# Nanobody substitutions against Caldimonas brevitalea glutathione peroxidase

Target, glutathione peroxidase from Caldimonas brevitalea (possibly a single domain): MPDRLSIDPKSPHHIAAVFQHEVAIRFNGKERFDVEEYCISEGWIRVPAGKTLDRKGKPLMIKLKGKVEASYK

Starting nanobody, numbered sequentially along the chain: QVQLQESGGGLVQPGGSLRLSCAASGDTVSDYTLGWYRQSPGKQRELVATILASGGTDHVYSVKGRFTISRENAKNAWYLQMNSLKPEDTGVYYCHAVRFGRAGSWGQGTQVTVSS

The predicted pose of the binder on its target:
Amino acid sequence: MPDRLSIDPKSPHHIAAVFQHEVAIRFNGKERFDVEEYCISEGWIRVPAGKTLDRKGKPLMIKLKGKVEASYK
Amino acid sequence: QVQLQESGGGLVQPGGSLRLSCAASGDTVSDYTLGWYRQSPGKQRELVATILASGGTDHVYSVKGRFTISRENAKNAWYLQMNSLKPEDTGVYYCHAVRFGRAGSWGQGTQVTVSS
């Protein structure tokens, strides 16, 4: 699995071939489905901050620090 | 497994408009990253526009200001409004949906032809 991966196809960390498979992300031992980007070596995930919106009406994104695992199913 | 079906393609003159639709079934796409891609003959499939589950949108430079991606979660669908069409926009347009924890899915494609 890549050390860093983004679901955003415009990101420099997007790898289209990986998304041909079902990819599971675990954060601190629990599977998460709301991840937009992760980094294993730096130990973080980027996720929406609930329903809070920024000035442009887009969800605020937050980086959560912790143990990240990524695997194919 | 989400299934995707495009509609709205066709033949238009330069300067014309089309609205593409992608209808999803088998899963709810509100948590998916959604996109439109296109493929011209003899070329690789390329991204046109994307809309994240979080609501962020982005468009490639060649279509910025002319194309707009949007999402309608209540209808389990998303759209590409294409204005000021040019011959270089000709190709097969595919919708795409992906999220972590689900396999990604592609539509079958809809032809867009811009010709005088």

All structures and effects below were computed, and none was confirmed by experiment.

Candidate 1 combined p.Phe100Leu and p.Gly104Tyr in CDR3. Phe100 had lain against a hydrophobic target patch including Ile7, Phe19, Val23 and Ile25, while Gly104 grazed target Phe19. The pair was predicted to weaken binding greatly. No reliable bound arrangement emerged; tyrosine may have been too bulky beside the target helix, but neither substitution was tested alone.

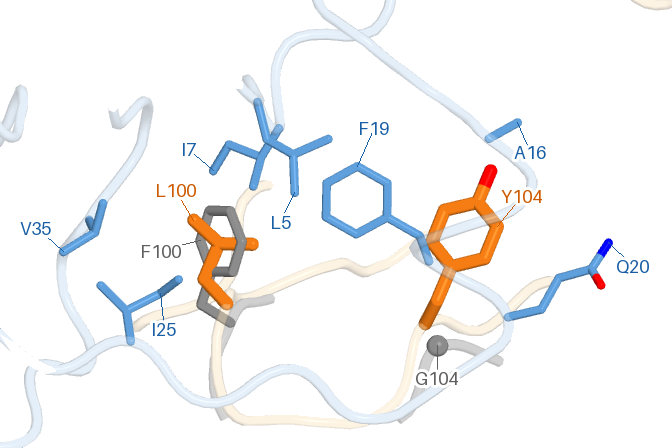
The p.Phe100Leu and p.Gly104Tyr sites near target Ile7, Phe19 and Ile25, with old side chains gray, new ones orange and target residues blue. Only one of the repeated predictions is pictured each time, with dashes for its possible hydrogen bonds; the text counts only contacts that most of the models share.

Candidate 2 carried p.Ser54Glu in CDR2 and p.Gly104Thr. Ser54 had hydrogen-bonded to target Glu36 and touched Pro59; Gly104 had only brushed Phe19. Predicted binding weakened. Thr104 hydrogen-bonded to the Phe19 backbone, while Glu54 met target Pro59 and Met61 but sat close to Glu36. Repulsion between the glutamates was one plausible cost.

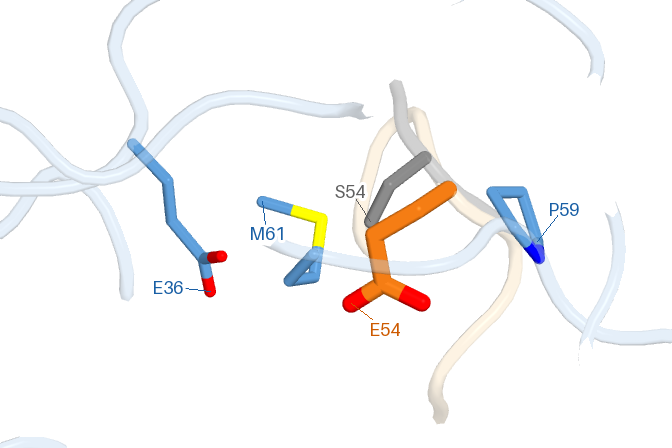
The p.Ser54Glu site with target Glu36, Pro59 and Met61.

Candidate 3 paired p.Ser54Thr, at the contact with target Glu36, with p.Gly101Pro, where the CDR3 backbone hydrogen-bonded to the target strand at Val23. Together they were predicted to weaken binding. Thr54 rested on target Pro48 and Pro59 without bonding to Glu36. Pro101 kept the Val23 bond and touched target Phe33, which binder Arg99 left. Either the lost Glu36 bonds or a stiffer CDR3 could have contributed.

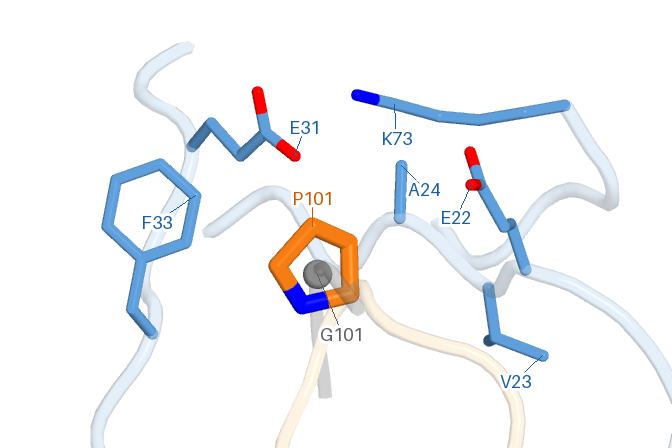
The p.Gly101Pro site with target Glu22, Val23 and Phe33.

Candidate 4 joined p.Ser54Thr to p.Asp58Glu, both in CDR2. Ser54 had bonded to target Glu36, and Asp58 had formed a salt bridge with target Lys10. The modelled result was weaker binding. Glu58 preserved the bridge, while Thr54 again lay on Pro48 and Pro59 with no bond to Glu36. Each substitution added just one carbon, suggesting that CDR2 was sensitive to shape.

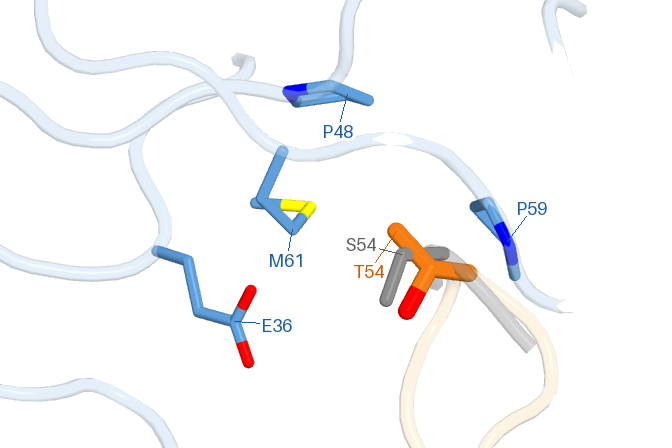
The p.Ser54Thr site with target Glu36, Pro48 and Pro59.

Candidate 5 introduced p.Thr50Leu and p.Asp58Leu in CDR2, where Thr50 had rested on target Pro9 and Asp58 had paired with Lys10. Binding was predicted to weaken sharply, and the complex could not be modelled with confidence. Leucine cannot form a salt bridge and may also have crowded Pro9, though these effects were not separated.

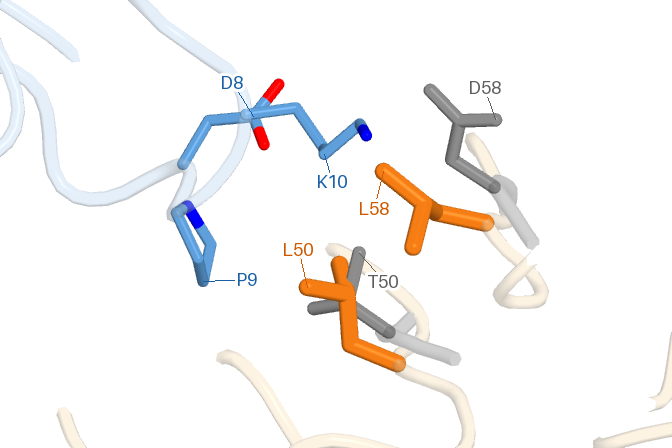
The p.Thr50Leu and p.Asp58Leu sites with target Asp8, Pro9 and Lys10.

Candidate 6 made the single substitution p.Phe100Ile, replacing the ring that spanned the target's hydrophobic patch from Leu5 and Ile7 to Val35 and Tyr38. It was predicted to strengthen binding and became the best design so far. Ile100 covered less ground, touching target Val23, Ile25 and Phe33. Binder Arg99 drew back from Phe33, but Gly104 gained a backbone hydrogen bond to Phe19 and binder Thr33 reached Pro9. The compact, branched side chain may have let CDR3 settle more comfortably.

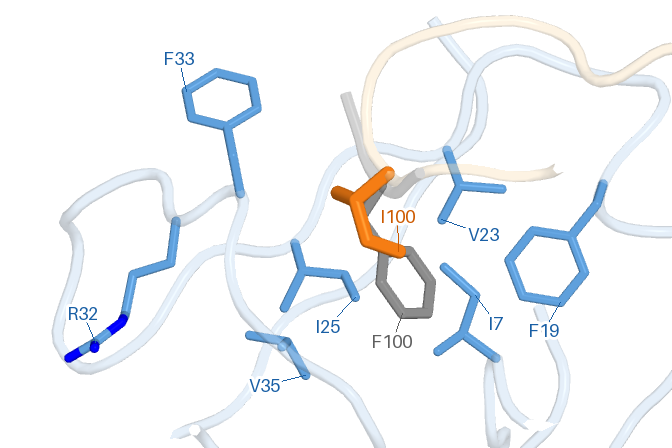
The p.Phe100Ile site with target Phe19, Val23, Ile25 and Phe33.

Candidate 7, built on candidate 6, added p.Arg102Gln at a CDR3 residue that only skimmed target Phe19, His21 and Glu22. Predicted binding was weaker. Gln102 stayed loosely near His21 and Glu22, so direct contacts explained little. Arginine's positive charge may have been useful near the acidic Glu22.

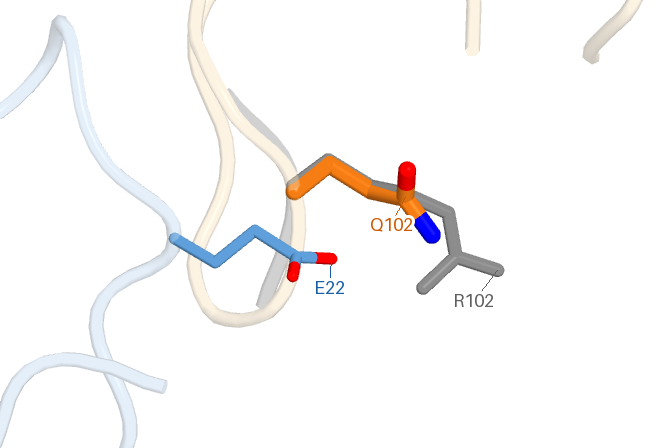
The p.Arg102Gln site with target Glu22.

Candidate 8 tested p.Asp58Glu alone, lengthening the binder's salt-bridge partner for target Lys10. This was predicted to weaken binding. Glu58 nevertheless kept that bridge and added another to target Lys58, so the contacts did not account for the decline. The longer, more flexible side chain may have been costlier to hold in place.

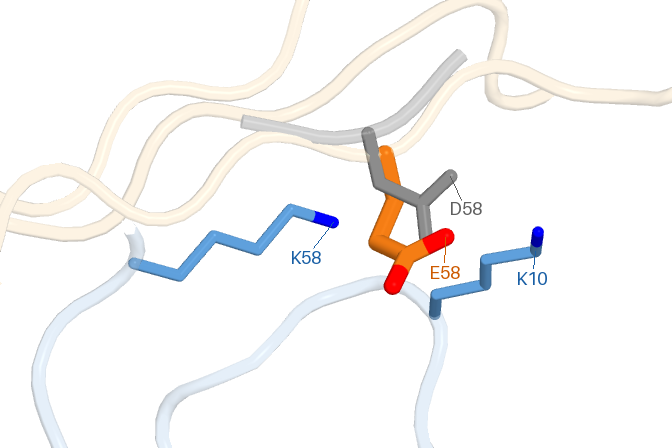
The p.Asp58Glu site with target Lys10 and Lys58.

Candidate 9 carried p.Arg99Ile in CDR3, where arginine made glancing contact with target Ile7, Phe19 and Phe33. Binding weakened in the prediction. Ile99 only grazed Ile7, binder Ile100 lost Val23, and binder Ser54 lost its hydrogen bond to Glu36. Arg99 may therefore have helped to position other residues despite touching little itself.

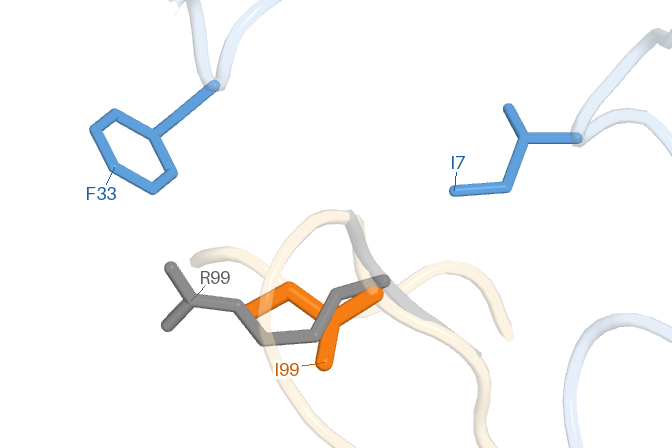
The p.Arg99Ile site with target Ile7 and Phe33.

Candidate 10 combined p.Asp58Ile and p.Gly101Arg, changing both the partner of target Lys10 and the glycine bonded to the Val23 backbone. A large weakening of binding was predicted, with no dependable placement of the nanobody. Removing the acid and putting a long side chain against the target strand were both plausible causes.

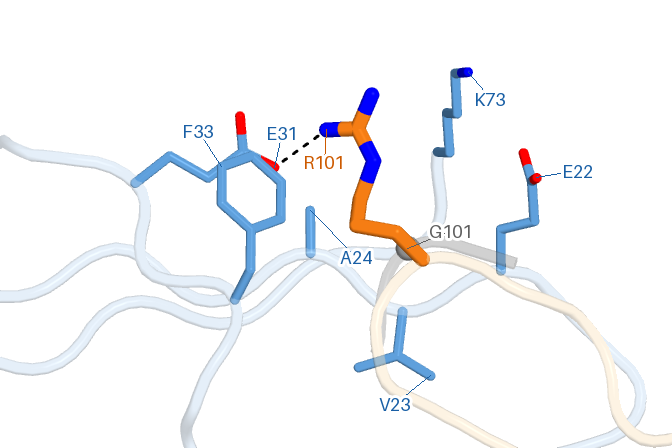
The p.Gly101Arg site with target Glu22, Val23 and Phe33.

Candidate 11 brought together p.Ile100Phe and p.Gly104Ser. Ile100 had touched target Val23, Ile25 and Phe33, and Gly104 had bonded backbone to backbone with Phe19. The combination was predicted to weaken binding. Phe100 regained broad hydrophobic contact, and Ser104 hydrogen-bonded to the Phe19 backbone. The result agreed with the earlier preference for isoleucine and left serine's own effect unresolved.

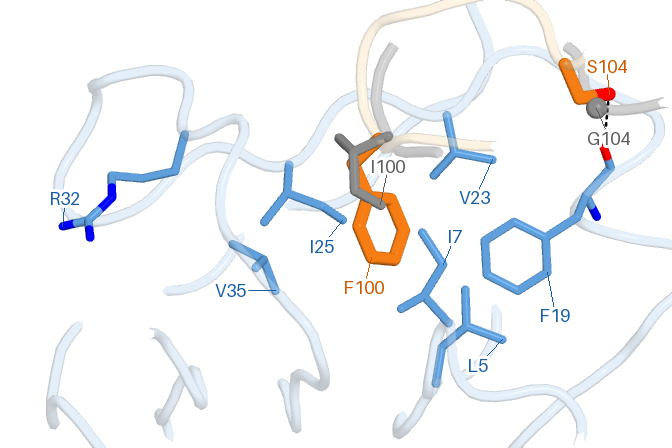
The p.Ile100Phe and p.Gly104Ser sites with target Ile7, Phe19, Val23 and Ile25.

Candidate 12 made p.Leu52Ile at a CDR2 residue lying against target Asp8. Predicted binding weakened markedly. Ile52 touched target Pro59 instead of Asp8. Isoleucine matches leucine in size but branches closer to the backbone, which may have shortened its reach toward Asp8 or strained the loop.

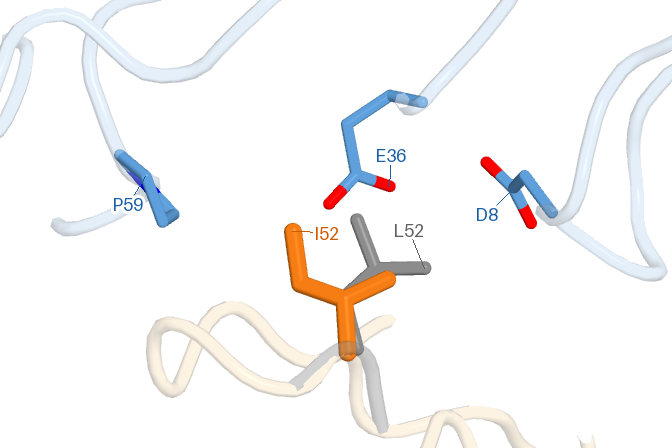
The p.Leu52Ile site with target Asp8, Glu36 and Pro59.

Candidate 13 paired p.Leu52Phe with p.Ser54Lys. Leu52 had touched target Asp8, and Ser54 had bonded to Glu36 while resting on Pro48 and Pro59. The pair was predicted to strengthen binding, making this the best design so far. Phe52 spanned target Asp8, Lys58 and Pro59, whereas Lys54 touched Pro48 without bonding to Glu36. Binder Thr57 gained a backbone hydrogen bond to target Gly57, binder Asp58 reached target Lys58, and binder Ala103 met His21. The ring probably helped CDR2 engage this additional target loop.

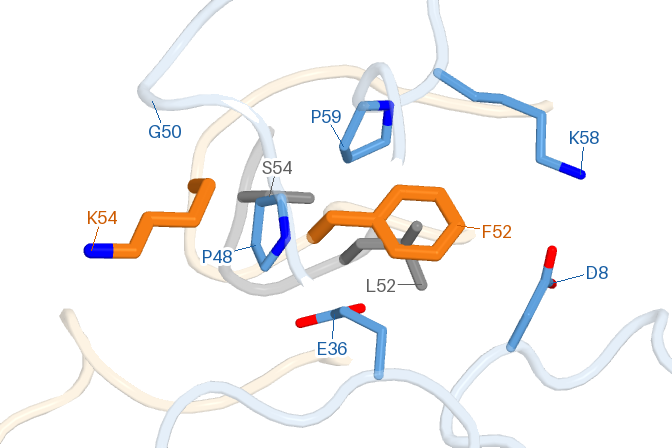
The p.Leu52Phe and p.Ser54Lys sites with target Asp8, Glu36, Pro48, Lys58 and Pro59.

Candidate 14, made from candidate 13, applied p.Phe52Leu to the ring spanning target Asp8, Lys58 and Pro59, leaving Lys54 in place. Weaker binding was predicted. Leu52 touched only Asp8, and binder Thr57 and Asp58 lost their hold on target Gly57 and Lys58, respectively. This isolated a contribution from Phe52, apparently in securing that loop; the value of Lys54 alone remained unknown.

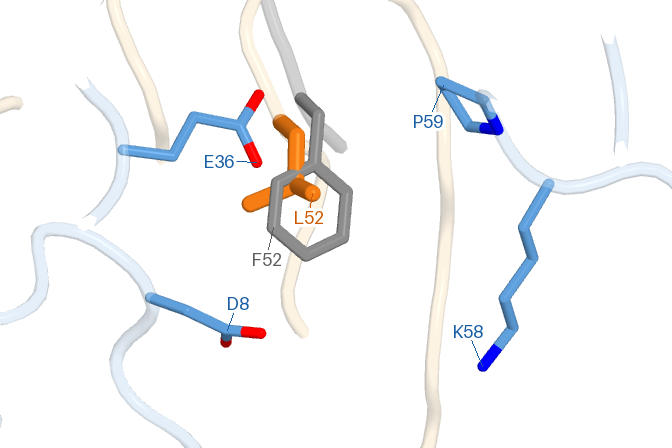
The p.Phe52Leu site with target Asp8, Lys58 and Pro59.

Candidate 15 carried p.Gly56Ile in CDR2 and p.Arg102Lys. Gly56 had lightly touched target Leu53 and Gly57, and Arg102 had skimmed His21 and Glu22. Binding was predicted to weaken substantially. Lys102 kept the same faint contacts, but Ile56 took over target Lys58 and Pro59 from Phe52, and binder Thr57 lost its backbone bond. Competition with the ring seemed likely, although Lys102 could also have contributed.

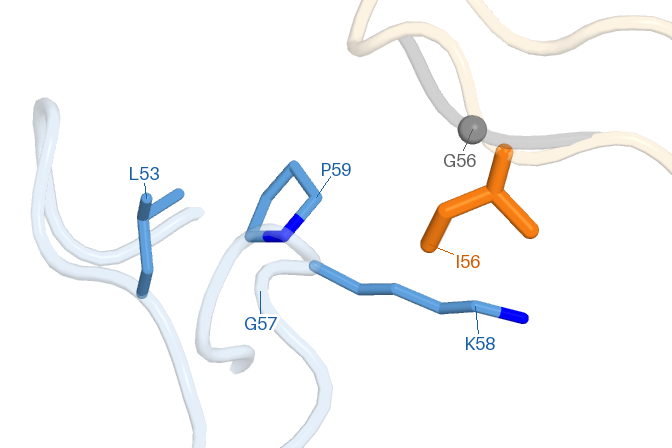
The p.Gly56Ile site with target Leu53, Gly57, Lys58 and Pro59.

Candidate 16 introduced p.Asp58Tyr. The binder's aspartate now bridged target Lys10 and Lys58, while also lying near the like-charged Asp8. The prediction was for much weaker binding. Tyr58 still lay against Lys10 but formed neither salt bridge. Attraction to the lysines probably outweighed any repulsion from Asp8.

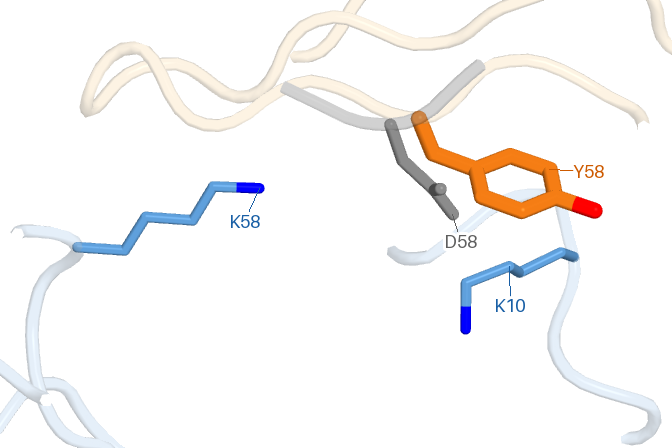
The p.Asp58Tyr site with target Lys10 and Lys58.

Candidate 17 made p.Ala103Asn in CDR3, where alanine rested on target His21. This was predicted to weaken binding severely. Asn103 hydrogen-bonded to the backbone of target Gln20 in place of the His21 contact. A small nonpolar group apparently suited the end of this helix better than an amide, which must shed water to bind.

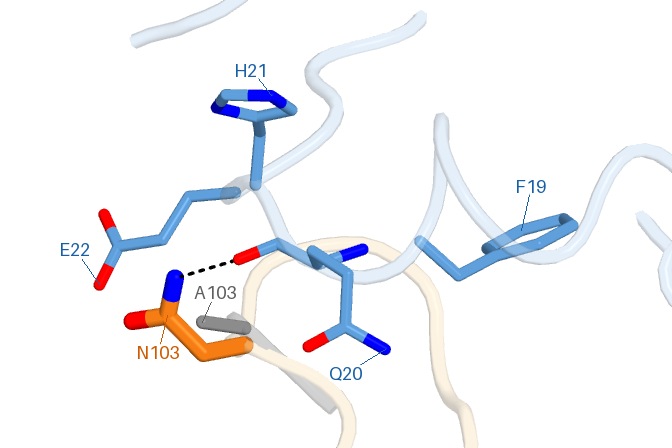
The p.Ala103Asn site with target Phe19, Gln20, His21 and Glu22.

Candidate 18 tested p.Arg102Tyr at the loose contact with target His21 and Glu22. Modelled binding became far weaker. Tyr102 remained just as peripheral, and neighbouring Ala103 lost its contact with His21. The ring may have disturbed the loop as well as removing the charge near Glu22; charge alone might not be enough, since the lysine-bearing candidate had also fared poorly.

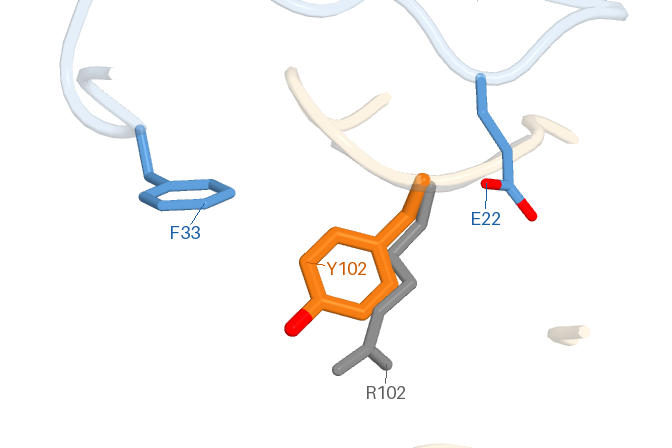
The p.Arg102Tyr site with target Glu22 and Phe33.

Candidate 19 combined p.Thr50Asp and p.Phe52Tyr. Thr50 had rested on target Pro9, and Phe52 on Asp8, Lys58 and Pro59. The two were predicted to weaken binding greatly. Asp50 kept Pro9 but brought a negative charge close to Asp8, while Tyr52 retained only Lys58 and Pro59. Binder Thr33 and His96 also lost target Ile7 and Ala16, respectively. Repulsion may have shifted the nanobody, though an effect of the added hydroxyl was not excluded.

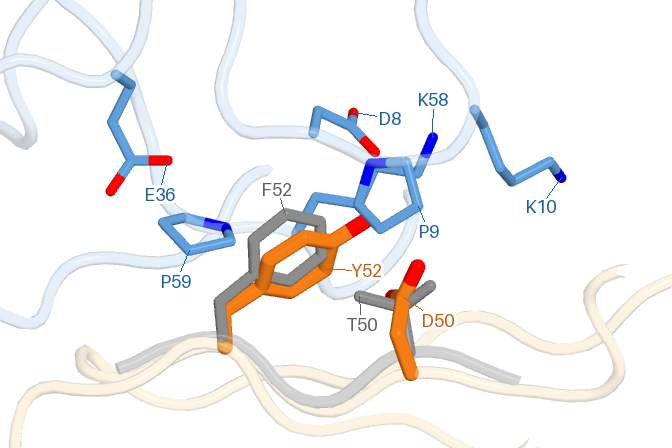
The p.Thr50Asp and p.Phe52Tyr sites with target Asp8, Pro9, Lys58 and Pro59.

Candidate 13 was the best design overall, carrying p.Leu52Phe, p.Ser54Lys and p.Phe100Ile. Its interface was modelled with confidence, and it was predicted to bind far more strongly than the starting nanobody.

Final sequence: QVQLQESGGGLVQPGGSLRLSCAASGDTVSDYTLGWYRQSPGKQRELVATIFAKGGTDHVYSVKGRFTISRENAKNAWYLQMNSLKPEDTGVYYCHAVRIGRAGSWGQGTQVTVSS

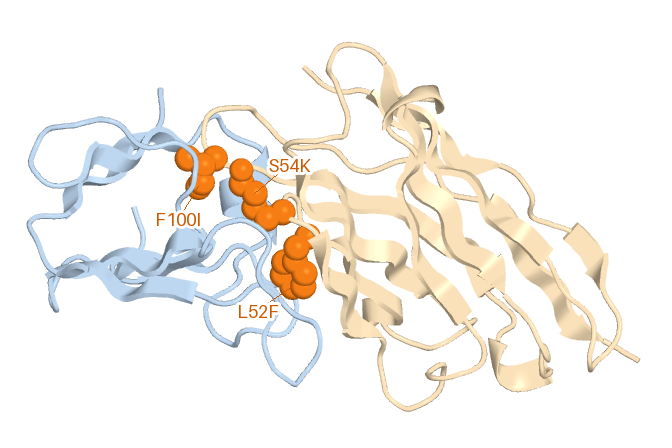
The whole final complex, with the target pale blue, the binder pale orange and side chains differing from the start as orange spheres.

In CDR3, the predictions favored a compact hydrophobic residue at position 100, with isoleucine preferred to phenylalanine against target Val23, Ile25 and Phe33. Binder Val98 covered Ile7 and Phe19, and the small Ala103 suited His21. Gly101 and Gly104 supplied backbone bonds to Val23 and Phe19; no candidate replacing them improved, although each carried another substitution too. Arg99 and Arg102 were best kept despite their faint contacts.

In CDR2, the predictions favored phenylalanine at 52, reaching from target Asp8 to Lys58 and Pro59, and the short acid Asp58 between target Lys10 and Lys58. Binder Thr50 lay on Pro9, Thr57 bonded to target Gly57, and Lys54 was accommodated beside Pro48. The predictions argued against isoleucine at 52 and a longer or uncharged residue at 58. Less certainly, they disfavored bulk at 56 and new acids facing target Asp8 or Glu36. Extra hydrogen bonds or salt bridges did not by themselves ensure stronger predicted binding; the shape of each side chain appeared to matter as much.